# Nanobody design against ribosomal protein bL17

A binder at this site has to reconcile two kinds of chemistry. Leucine, valine and methionine side chains lie among arginines, lysines and exposed backbone groups, so covering the nonpolar surface risks cutting polar groups off from water. The target is large ribosomal subunit protein bL17 from Actinomycetota, and the binder is a nanobody (VHH). No binding measurements enter this account; every structure and outcome is computed.

Target sequence: MTTCSPSPTSARSPSTRSSSVSTSGACRCAPRRSEVQGTPTKGRRLGGDAAHQKAMLGNLVASLVAAEALVTTESKAKAMRPVVEKVITKARKGGVHNQRQVVALIRDKDMANKLFEEIAPRYSDRPGGYTRILKLGPRHGDNAPMARIELV

Starting nanobody: QVQLVETGGGLVQAGGSLRLSCAASGNTSNIFRMGWYRQAPGKQRELVAAIDSNGNTEYADSVQGRFTISRDNAKNAVYLQMNSLTPEDTAVYFCNAISDDPDDPDRAYEYWGQGTQVTVSS

Co-folded model of the target and the binder:
Amino acid sequence: MTTCSPSPTSARSPSTRSSSVSTSGACRCAPRRSEVQGTPTKGRRLGGDAAHQKAMLGNLVASLVAAEALVTTESKAKAMRPVVEKVITKARKGGVHNQRQVVALIRDKDMANKLFEEIAPRYSDRPGGYTRILKLGPRHGDNAPMARIELV
Amino acid sequence: QVQLVETGGGLVQAGGSLRLSCAASGNTSNIFRMGWYRQAPGKQRELVAAIDSNGNTEYADSVQGRFTISRDNAKNAVYLQMNSLTPEDTAVYFCNAISDDPDDPDRAYEYWGQGTQVTVSS
């Protein structure tokens, strides 16, 4: 048994696409559990869940490159770290092949350029460990543990 | 948008005390953590003290027992009482606030003041 909740047919992205969130008058039942990624949506979880998580992490990494620090949940900061390490390592190696791979990972050509031209040179003598995670405690509402991830 | 204004910095002799104040204005209802960082010349900005909306505090080891952070929720202000100051405490002190975004569960916003100079002479 599920409870009703609205299901948007499209969603506004935090990255400011002109998409609108529309509740087309349909009421969708929501699970009674806490926030669970298992809530039924349009598709199967196979492959789609992994692609969604990869895109979300790429967007977060692009945001980190833009601002050089950001605050997110602790679980997402920890998930970002290996991706940030990978893209900085590729940017240190340089070349068109590595740049293409970084663009594919973070889906932001401007931030890939910043990585290659501005950020990676800072780490010429450093083979790893490009981030620091600072725990910030729970936020309001759901008490999710929050963290600041920053480039060192 | 949150704006942070620091006051209370200045010059003090070693062994002395200062009290820093930071007032937050704007959309302050989602702030869940405020604190103080400092940056000495040629060094990275480091946490000094923080306090969350539940009153839990955190201190850098180098200031534990000498500094006390407190919060006035009615005024949206945070205070840093700094006692037993040494020249190693000389730095620009920055107020910091972190505000949740209720519309984006993946992000929070971090705000900084302009900084206030604290100089401890020997």
């Amino acid at each position: 048994m599920t409870t009703c909740s609205p299901s948007p047919t499209s969603a506004r992205s935090p990255s400011t696409r002109s998409s609108s969130v529309s509740t087309s008058g349909a009421c969708r039942c929501a699970p009674r559990r806490s926030e669970v990624q298992g809530t039924p949506t349009k598709g199967r979880r196979l492959g789609g869940d992994a692609a969604h998580q990869k895109a979300m992490l790429g967007n977060l990494v692009a945001s980190l490159v833009a601002a050089e620090a950001l605050v997110t949940t602790e679980s997402k900061a920890k998930a970002m770290r290996p991706v940030v390490e990978k893209v900085i390592t590729k940017a240190r190696k340089g070349g068109v092949h590595n740049q293409r791979q970084v663009v594919a990972l973070i889906r932001d050509k401007d931030m890939a350029n910043k990585l290659f031209e501005e950020i990676a040179p800072r780490y010429s003598d450093r083979p790893g460990g490009y981030t620091r995670i600072l725990k910030l405690g729970p936020r309001h509402g759901d008490n999710a543990p929050m963290a600041r991830i920053e480039l060192v | 948008q949150v704006q942070l204004v620091e006051t209370g910095g200045g010059l003090v002799q070693a062994g002395g005390s200062l009290r820093l104040s930071c007032a937050a204005s704007g959309n302050t209802s989602n702030i869940f953590r405020m604190g103080w960082y400092r940056q000495a010349p040629g060094k990275q900005r480091e946490l000094v003290a923080a306090i969350d909306s539940n009153g839990n505090t955190e201190y850098a080891d180098s200031v534990q027992g000498r500094f006390t952070i407190s919060r006035d929720n009615a005024k949206n202000a945070v205070y840093l009482q700094m006692n037993s100051l040494t020249p190693e405490d000389t730095a620009v002190y920055f107020c910091n606030a972190i505000s949740d975004d209720p519309d984006d569960p993946d992000r929070a916003y971090e705000y900084w003041g302009q900084g206030t100079q604290v100089t401890v002479s020997s």

Numbering runs sequentially along each chain, with no antibody scheme. Mutations are always in the binder. Each variant is made from, and compared with, the working design, meaning the best design so far.

## Contacts of CDR1 and CDR3

R33K is predicted to impair binding severely. Binder Arg33, in CDR1, rests against target Leu136 and hydrogen-bonds to its backbone. With lysine there, the model finds no reliable placement for the nanobody. Both residues are positive, so charge alone evidently does not suffice; lysine's compact ammonium group may sit less comfortably beside leucine than arginine's flat guanidinium does.

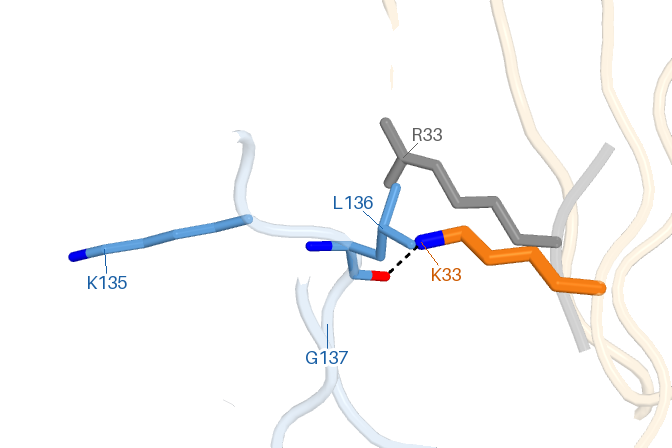
R33K beside target Lys135, Leu136 and Gly137, with the old side chain in gray, the new one in orange and target residues in blue. Here and below, any dashes link polar atoms that lie close in one sampled model; the description keeps to bonds found in a majority of the models.

R107V is predicted to be a major setback. In CDR3, binder Arg107 hydrogen-bonds to Ser63 on a target helix, and the valine variant yields no trustworthy complex. Valine is too short and nonpolar to replace that bond, and its branching could also disturb the loop's shape.

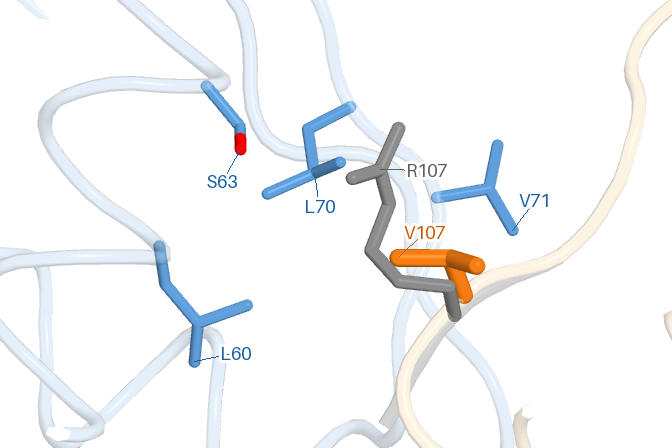
R107V with target Leu60, Ser63, Leu70 and Val71.

Under D100Y, modelled binding is impaired. Binder Asp100 in CDR3 lies against target Arg139, and tyrosine does too, but the salt bridge from binder Asp106 to target Lys76 disappears. The bulky ring may unsettle the rest of CDR3. The starting nanobody remains the working design.

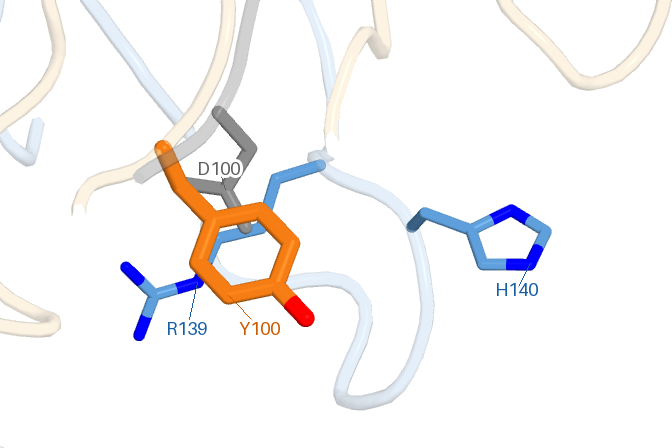
D100Y next to target Arg139 and His140.

## Around the target's His140 loop

With S53R+Y109D, the nanobody is expected to bind more strongly. Binder Ser53 in CDR2 only grazes target His140. Arginine reaches further, lying against His140 and hydrogen-bonding to target Asn143 and the backbone of Pro138 and Arg139, while binder Phe32 loses its contact with His140. Position 109 in CDR3 has no lasting target contact as either tyrosine or aspartate. This variant alone cannot show which mutation matters, and both enter the working design.

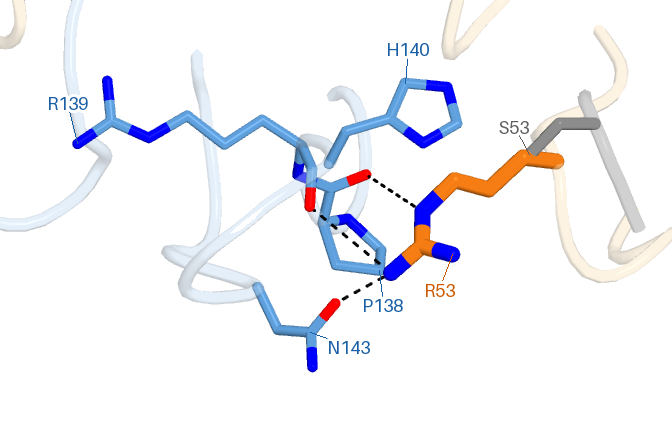
S53R with target Pro138, Arg139, His140 and Asn143.

Following N30F, the target should be bound about as well as by the working design, according to the prediction. Asparagine and phenylalanine at this CDR1 position both just brush target His140. The nanobody shifts, and binder Arg53 comes to rest on target Arg139, but the new ring seems to find little surface to cover. The mutation is not kept.

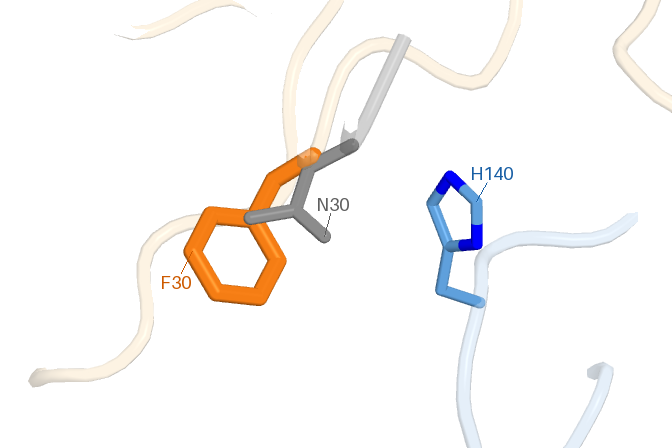
N30F near target His140.

D100S makes little difference to predicted binding. In the working design, binder Asp100 contacts target Arg139 and His140 and hydrogen-bonds to the His140 backbone. Serine keeps only the Arg139 contact. Since a small neutral residue is tolerated, tyrosine's problem was more likely its bulk than the lost charge. Asp100 stays.

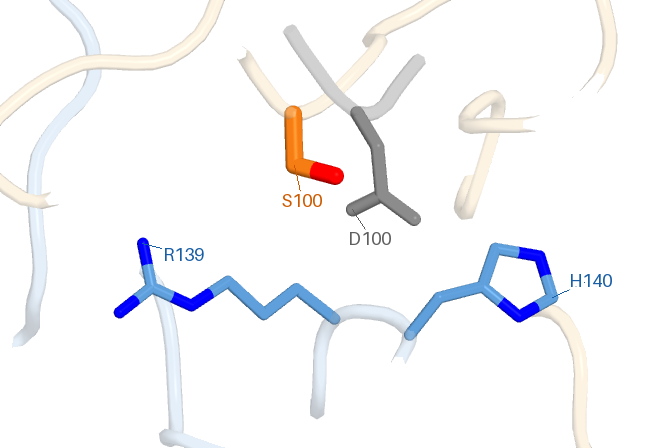
D100S beside target Arg139 and His140.

R53S amounts to a neutral change in the prediction. Restoring serine removes the hydrogen bonds that binder Arg53 makes to target Pro138, Arg139 and Asn143. The nanobody repositions, and its Phe32 again meets target His140.

This variant differs from the start only by Y109D, which suggests that Asp109 supplies much of the earlier gain. The contacts do not explain why, although an added negative charge could suit this basic target. Arginine's hydrogen bonds may do little more than repay the cost of leaving water. Without a clear gain from the reversal, Arg53 is retained.

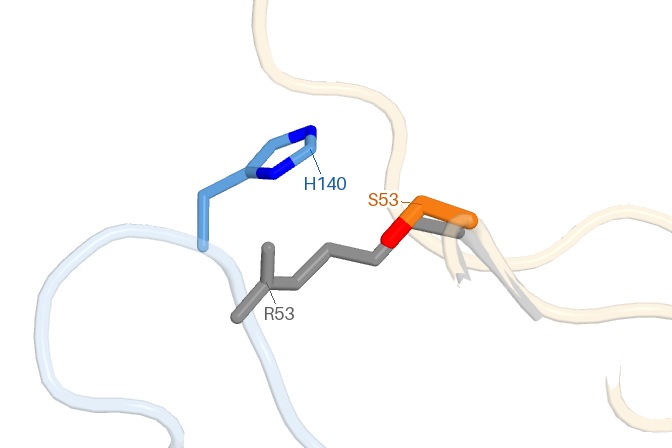
R53S near target His140, with the old binder laid onto the new pose.

## Along the target's Leu134–Leu136 strand

Predicted binding improves under E58Q. At this CDR2 position, glutamate and glutamine both make only glancing contact with target Leu134 and Lys135, so the contacts offer no clear explanation. A neutral amide may be cheaper to place beside leucine than a carboxylate, and it can donate a hydrogen bond as well as accept one. Gln58 joins the working design.

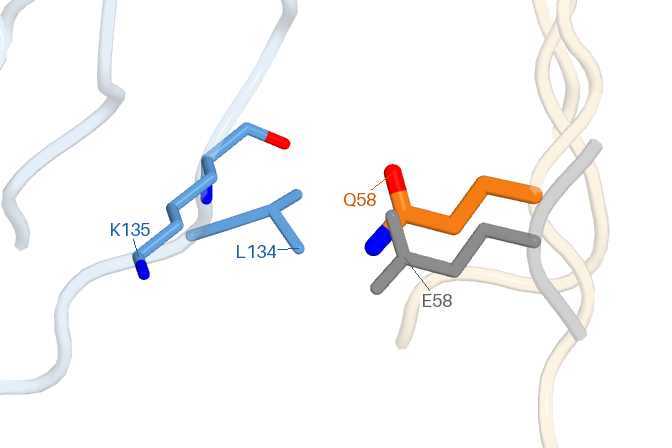
E58Q beside target Leu134 and Lys135.

If the nanobody carries F32W+R33N, it is expected to bind about as strongly as before. Binder Phe32 covers target Pro138, Arg139 and Met146, and tryptophan extends that footprint to Val71, Leu136 and His140. Asn33 keeps both the contact with target Leu136 and the bond to its backbone, so position 33 need not be positive, at least alongside Trp32.

Elsewhere, binder Tyr37 meets target Arg148, and binder Gln44 and Asp100 bond to the backbone of target Leu151 and Gly141, respectively. In exchange, binder Ile31 loses its backbone bond to target His140, binder Ile98 leaves target Leu136, and binder Glu110 no longer lies against target Arg148. Gains and losses may cancel, and the two mutations cannot be judged separately. Neither is kept.

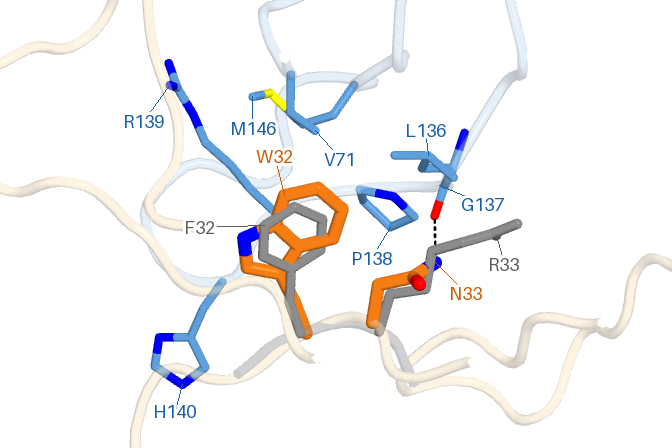
F32W+R33N with target Val71, Leu136, Gly137, Pro138, Arg139, His140 and Met146.

After Q58F, the model has the target bound far worse than by the working design. Binder Gln58 only skims target Leu134 and Lys135, yet phenylalanine leaves no dependable binding arrangement. A rigid ring may not fit where a flexible polar chain does, even with a leucine nearby. Gln58 stays.

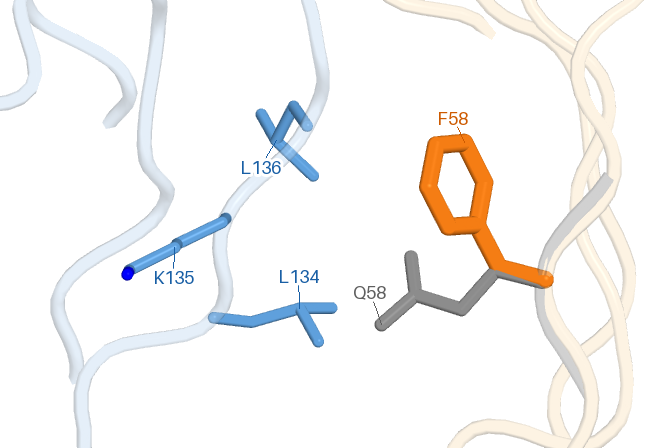
Q58F near target Leu134, Lys135 and Leu136, with the variant laid onto the earlier design's pose.

R33F is predicted to improve binding. Binder Phe33 gives up arginine's hydrogen bond to the target Leu136 backbone and lies across both Leu134 and Leu136. Its neighbor Phe32 also gains contact with Leu136, while binder Arg107 and Glu110 draw away from target Leu60 and Val71, respectively.

Covering the leucines with a ring appears to be worth more than the lost bond. This fits the other variants at position 33: flat arginine and neutral asparagine can lie against Leu136, whereas lysine may bring a concentrated charge too close to it. Phe33 is carried forward.

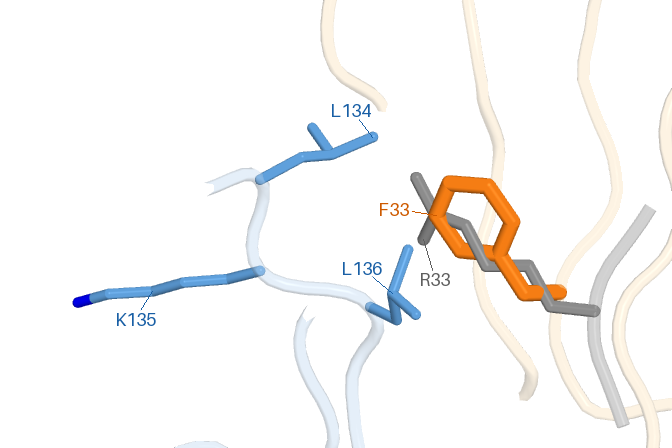
R33F with target Leu134, Lys135 and Leu136.

## CDR3 and the neighboring loops

S99A comes out as a neutral change in the model. Neither serine nor alanine at this CDR3 position stays in contact with the target, and the hydroxyl seems dispensable. The working design is unchanged.

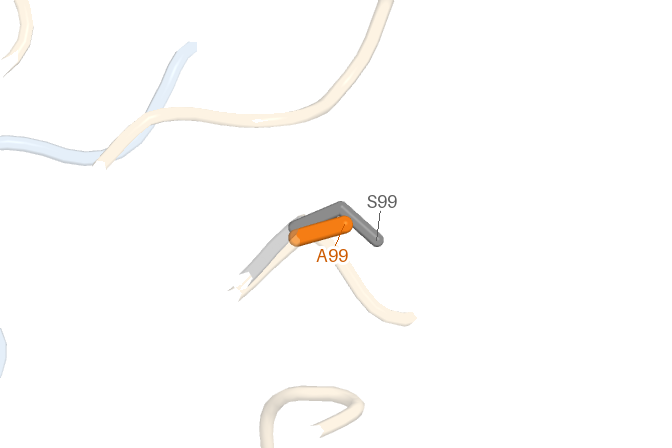
S99A, with no target residue close enough to be drawn.

Under F32L, computed binding is badly impaired. Binder Phe32 spans target Leu136, Pro138, Arg139 and Met146, whereas leucine reaches only Leu136 and Arg139. The nanobody moves, bringing its Asp52 against target Gly137 and letting its Arg53 and Asp100 hydrogen-bond to target His140.

However, binder Ile31 loses its backbone bond to His140, and binder Asp106 loses its backbone bond to target Thr72 and no longer rests on Lys76. Given that tryptophan was tolerated alongside Asn33, a broad aromatic face may be what holds the nanobody in place here. Phe32 stays.

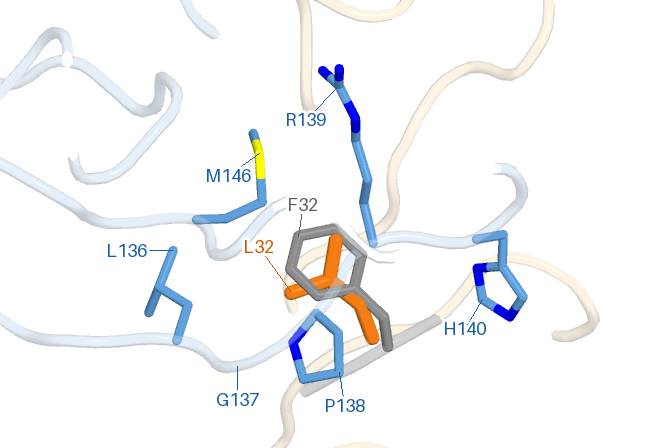
F32L with target Leu136, Gly137, Pro138, Arg139, His140 and Met146, the old binder laid onto the new pose.

With D100L+R107Q, the nanobody is predicted to bind much less strongly. Binder Leu100 still lies against target Arg139 and His140 but lacks aspartate's hydrogen bonds to the backbone of His140 and Gly141. Binder Arg107 by now touches the target only lightly, around Leu60, Ser63, Leu70 to Thr72, Arg139 and Met146, and glutamine makes no persistent contact.

Binder Phe32 also leaves target Leu136, and binder Arg53 loses its bond to the target Arg139 backbone. Positions 100 and 107 have each fared poorly in an earlier variant, so either mutation could be responsible. Both are discarded.

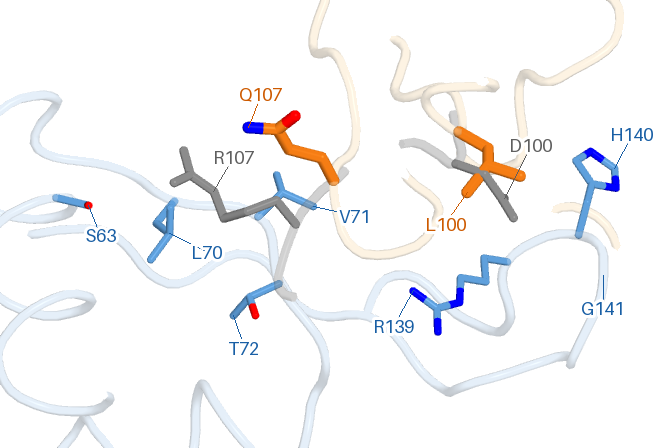
D100L+R107Q with target Ser63, Leu70, Val71, Thr72, Arg139, His140 and Gly141.

Following N30K+D106S, the target is expected to be bound far worse than by the working design. Binder Lys30 loses asparagine's faint contact with target His140. Binder Asp106 forms a salt bridge with target Lys76 and a backbone hydrogen bond to Thr72; serine keeps neither, and the nanobody shifts.

Losing this anchor is the likelier cause, since position 30 tolerated phenylalanine. However, both mutations make the binder more positive near a basic surface, and neither is tested alone. The pair is dropped.

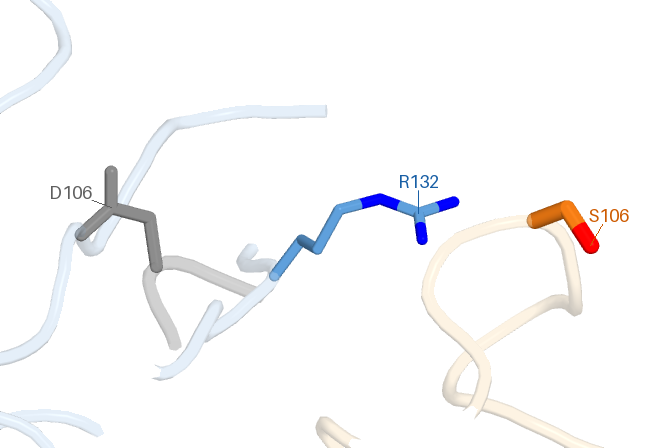
D106S with target Arg132, the old binder laid onto the new pose.

D52N is expected to leave binding much as it is. Binder Asp52 in CDR2 sits at the edge of contact with target Leu136 and Gly137, and asparagine adds only a light touch on Pro138. The charge seems to matter little here, and Asp52 is retained.

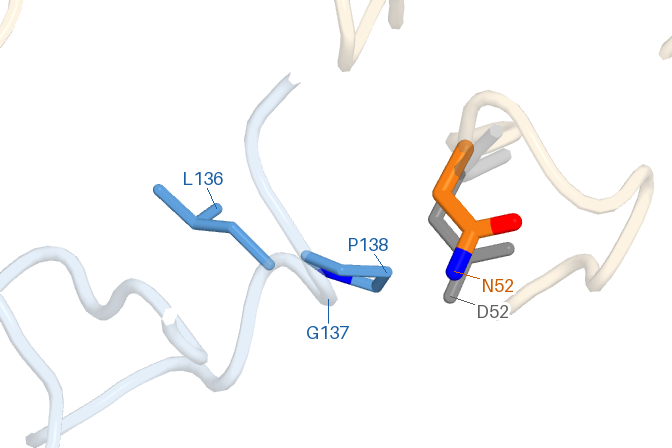
D52N near target Leu136, Gly137 and Pro138.

P105A is a neutral change by prediction. Binder Pro105 in CDR3 hydrogen-bonds to target Arg139 through its own backbone, which alanine does equally. Binder Gln44 gains a bond to the target Leu151 backbone without evident benefit. The proline ring appears unnecessary for the Arg139 contact, but the mutation is not adopted.

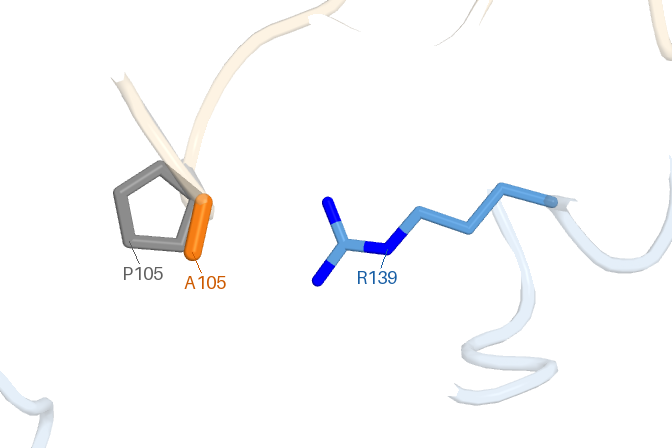
P105A beside target Arg139.

## The complete interface

The best design carries R33F+S53R+E58Q+Y109D. It is predicted to bind far better than the starting nanobody, and its interface is modelled with confidence.

Final nanobody: QVQLVETGGGLVQAGGSLRLSCAASGNTSNIFFMGWYRQAPGKQRELVAAIDRNGNTQYADSVQGRFTISRDNAKNAVYLQMNSLTPEDTAVYFCNAISDDPDDPDRADEYWGQGTQVTVSS

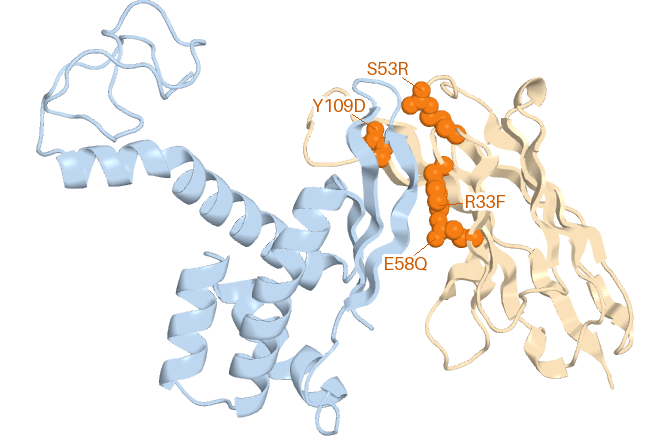
The whole final complex, with the target in pale blue, the binder in pale orange and side chains that differ from the start as orange spheres.

## What the target asks of a binder

The predictions favor aromatic residues at binder positions 32 and 33. Phe32 covers target Leu136, Pro138, Arg139 and Met146, and Phe33 covers Leu134 and Leu136. Binder Leu47, Ile98 and Ala108 extend this nonpolar contact over target Leu134, Leu136 and Val71, though they are never varied.

Around that patch, the models favor polar partners. Binder Asp106 pairs with target Lys76, and the untested Glu110 with target Arg148. Position 58 suits glutamine, which bonds to the target Lys135 backbone in the final model. Position 100 suits a small polar residue, position 107 does best as arginine, and Asp109 appears to help without a steady contact. Position 53 accepts arginine or serine, and positions 30, 52, 99 and 105 each tolerate the one substitution tried there on its own.

The predictions argue against lysine at 33, leucine at 32, phenylalanine at 58, tyrosine at 100 and valine at 107. Less certainly, because the evidence comes from paired mutations, they also discourage leucine at 100, glutamine at 107 and removing the acidic side chain at 106.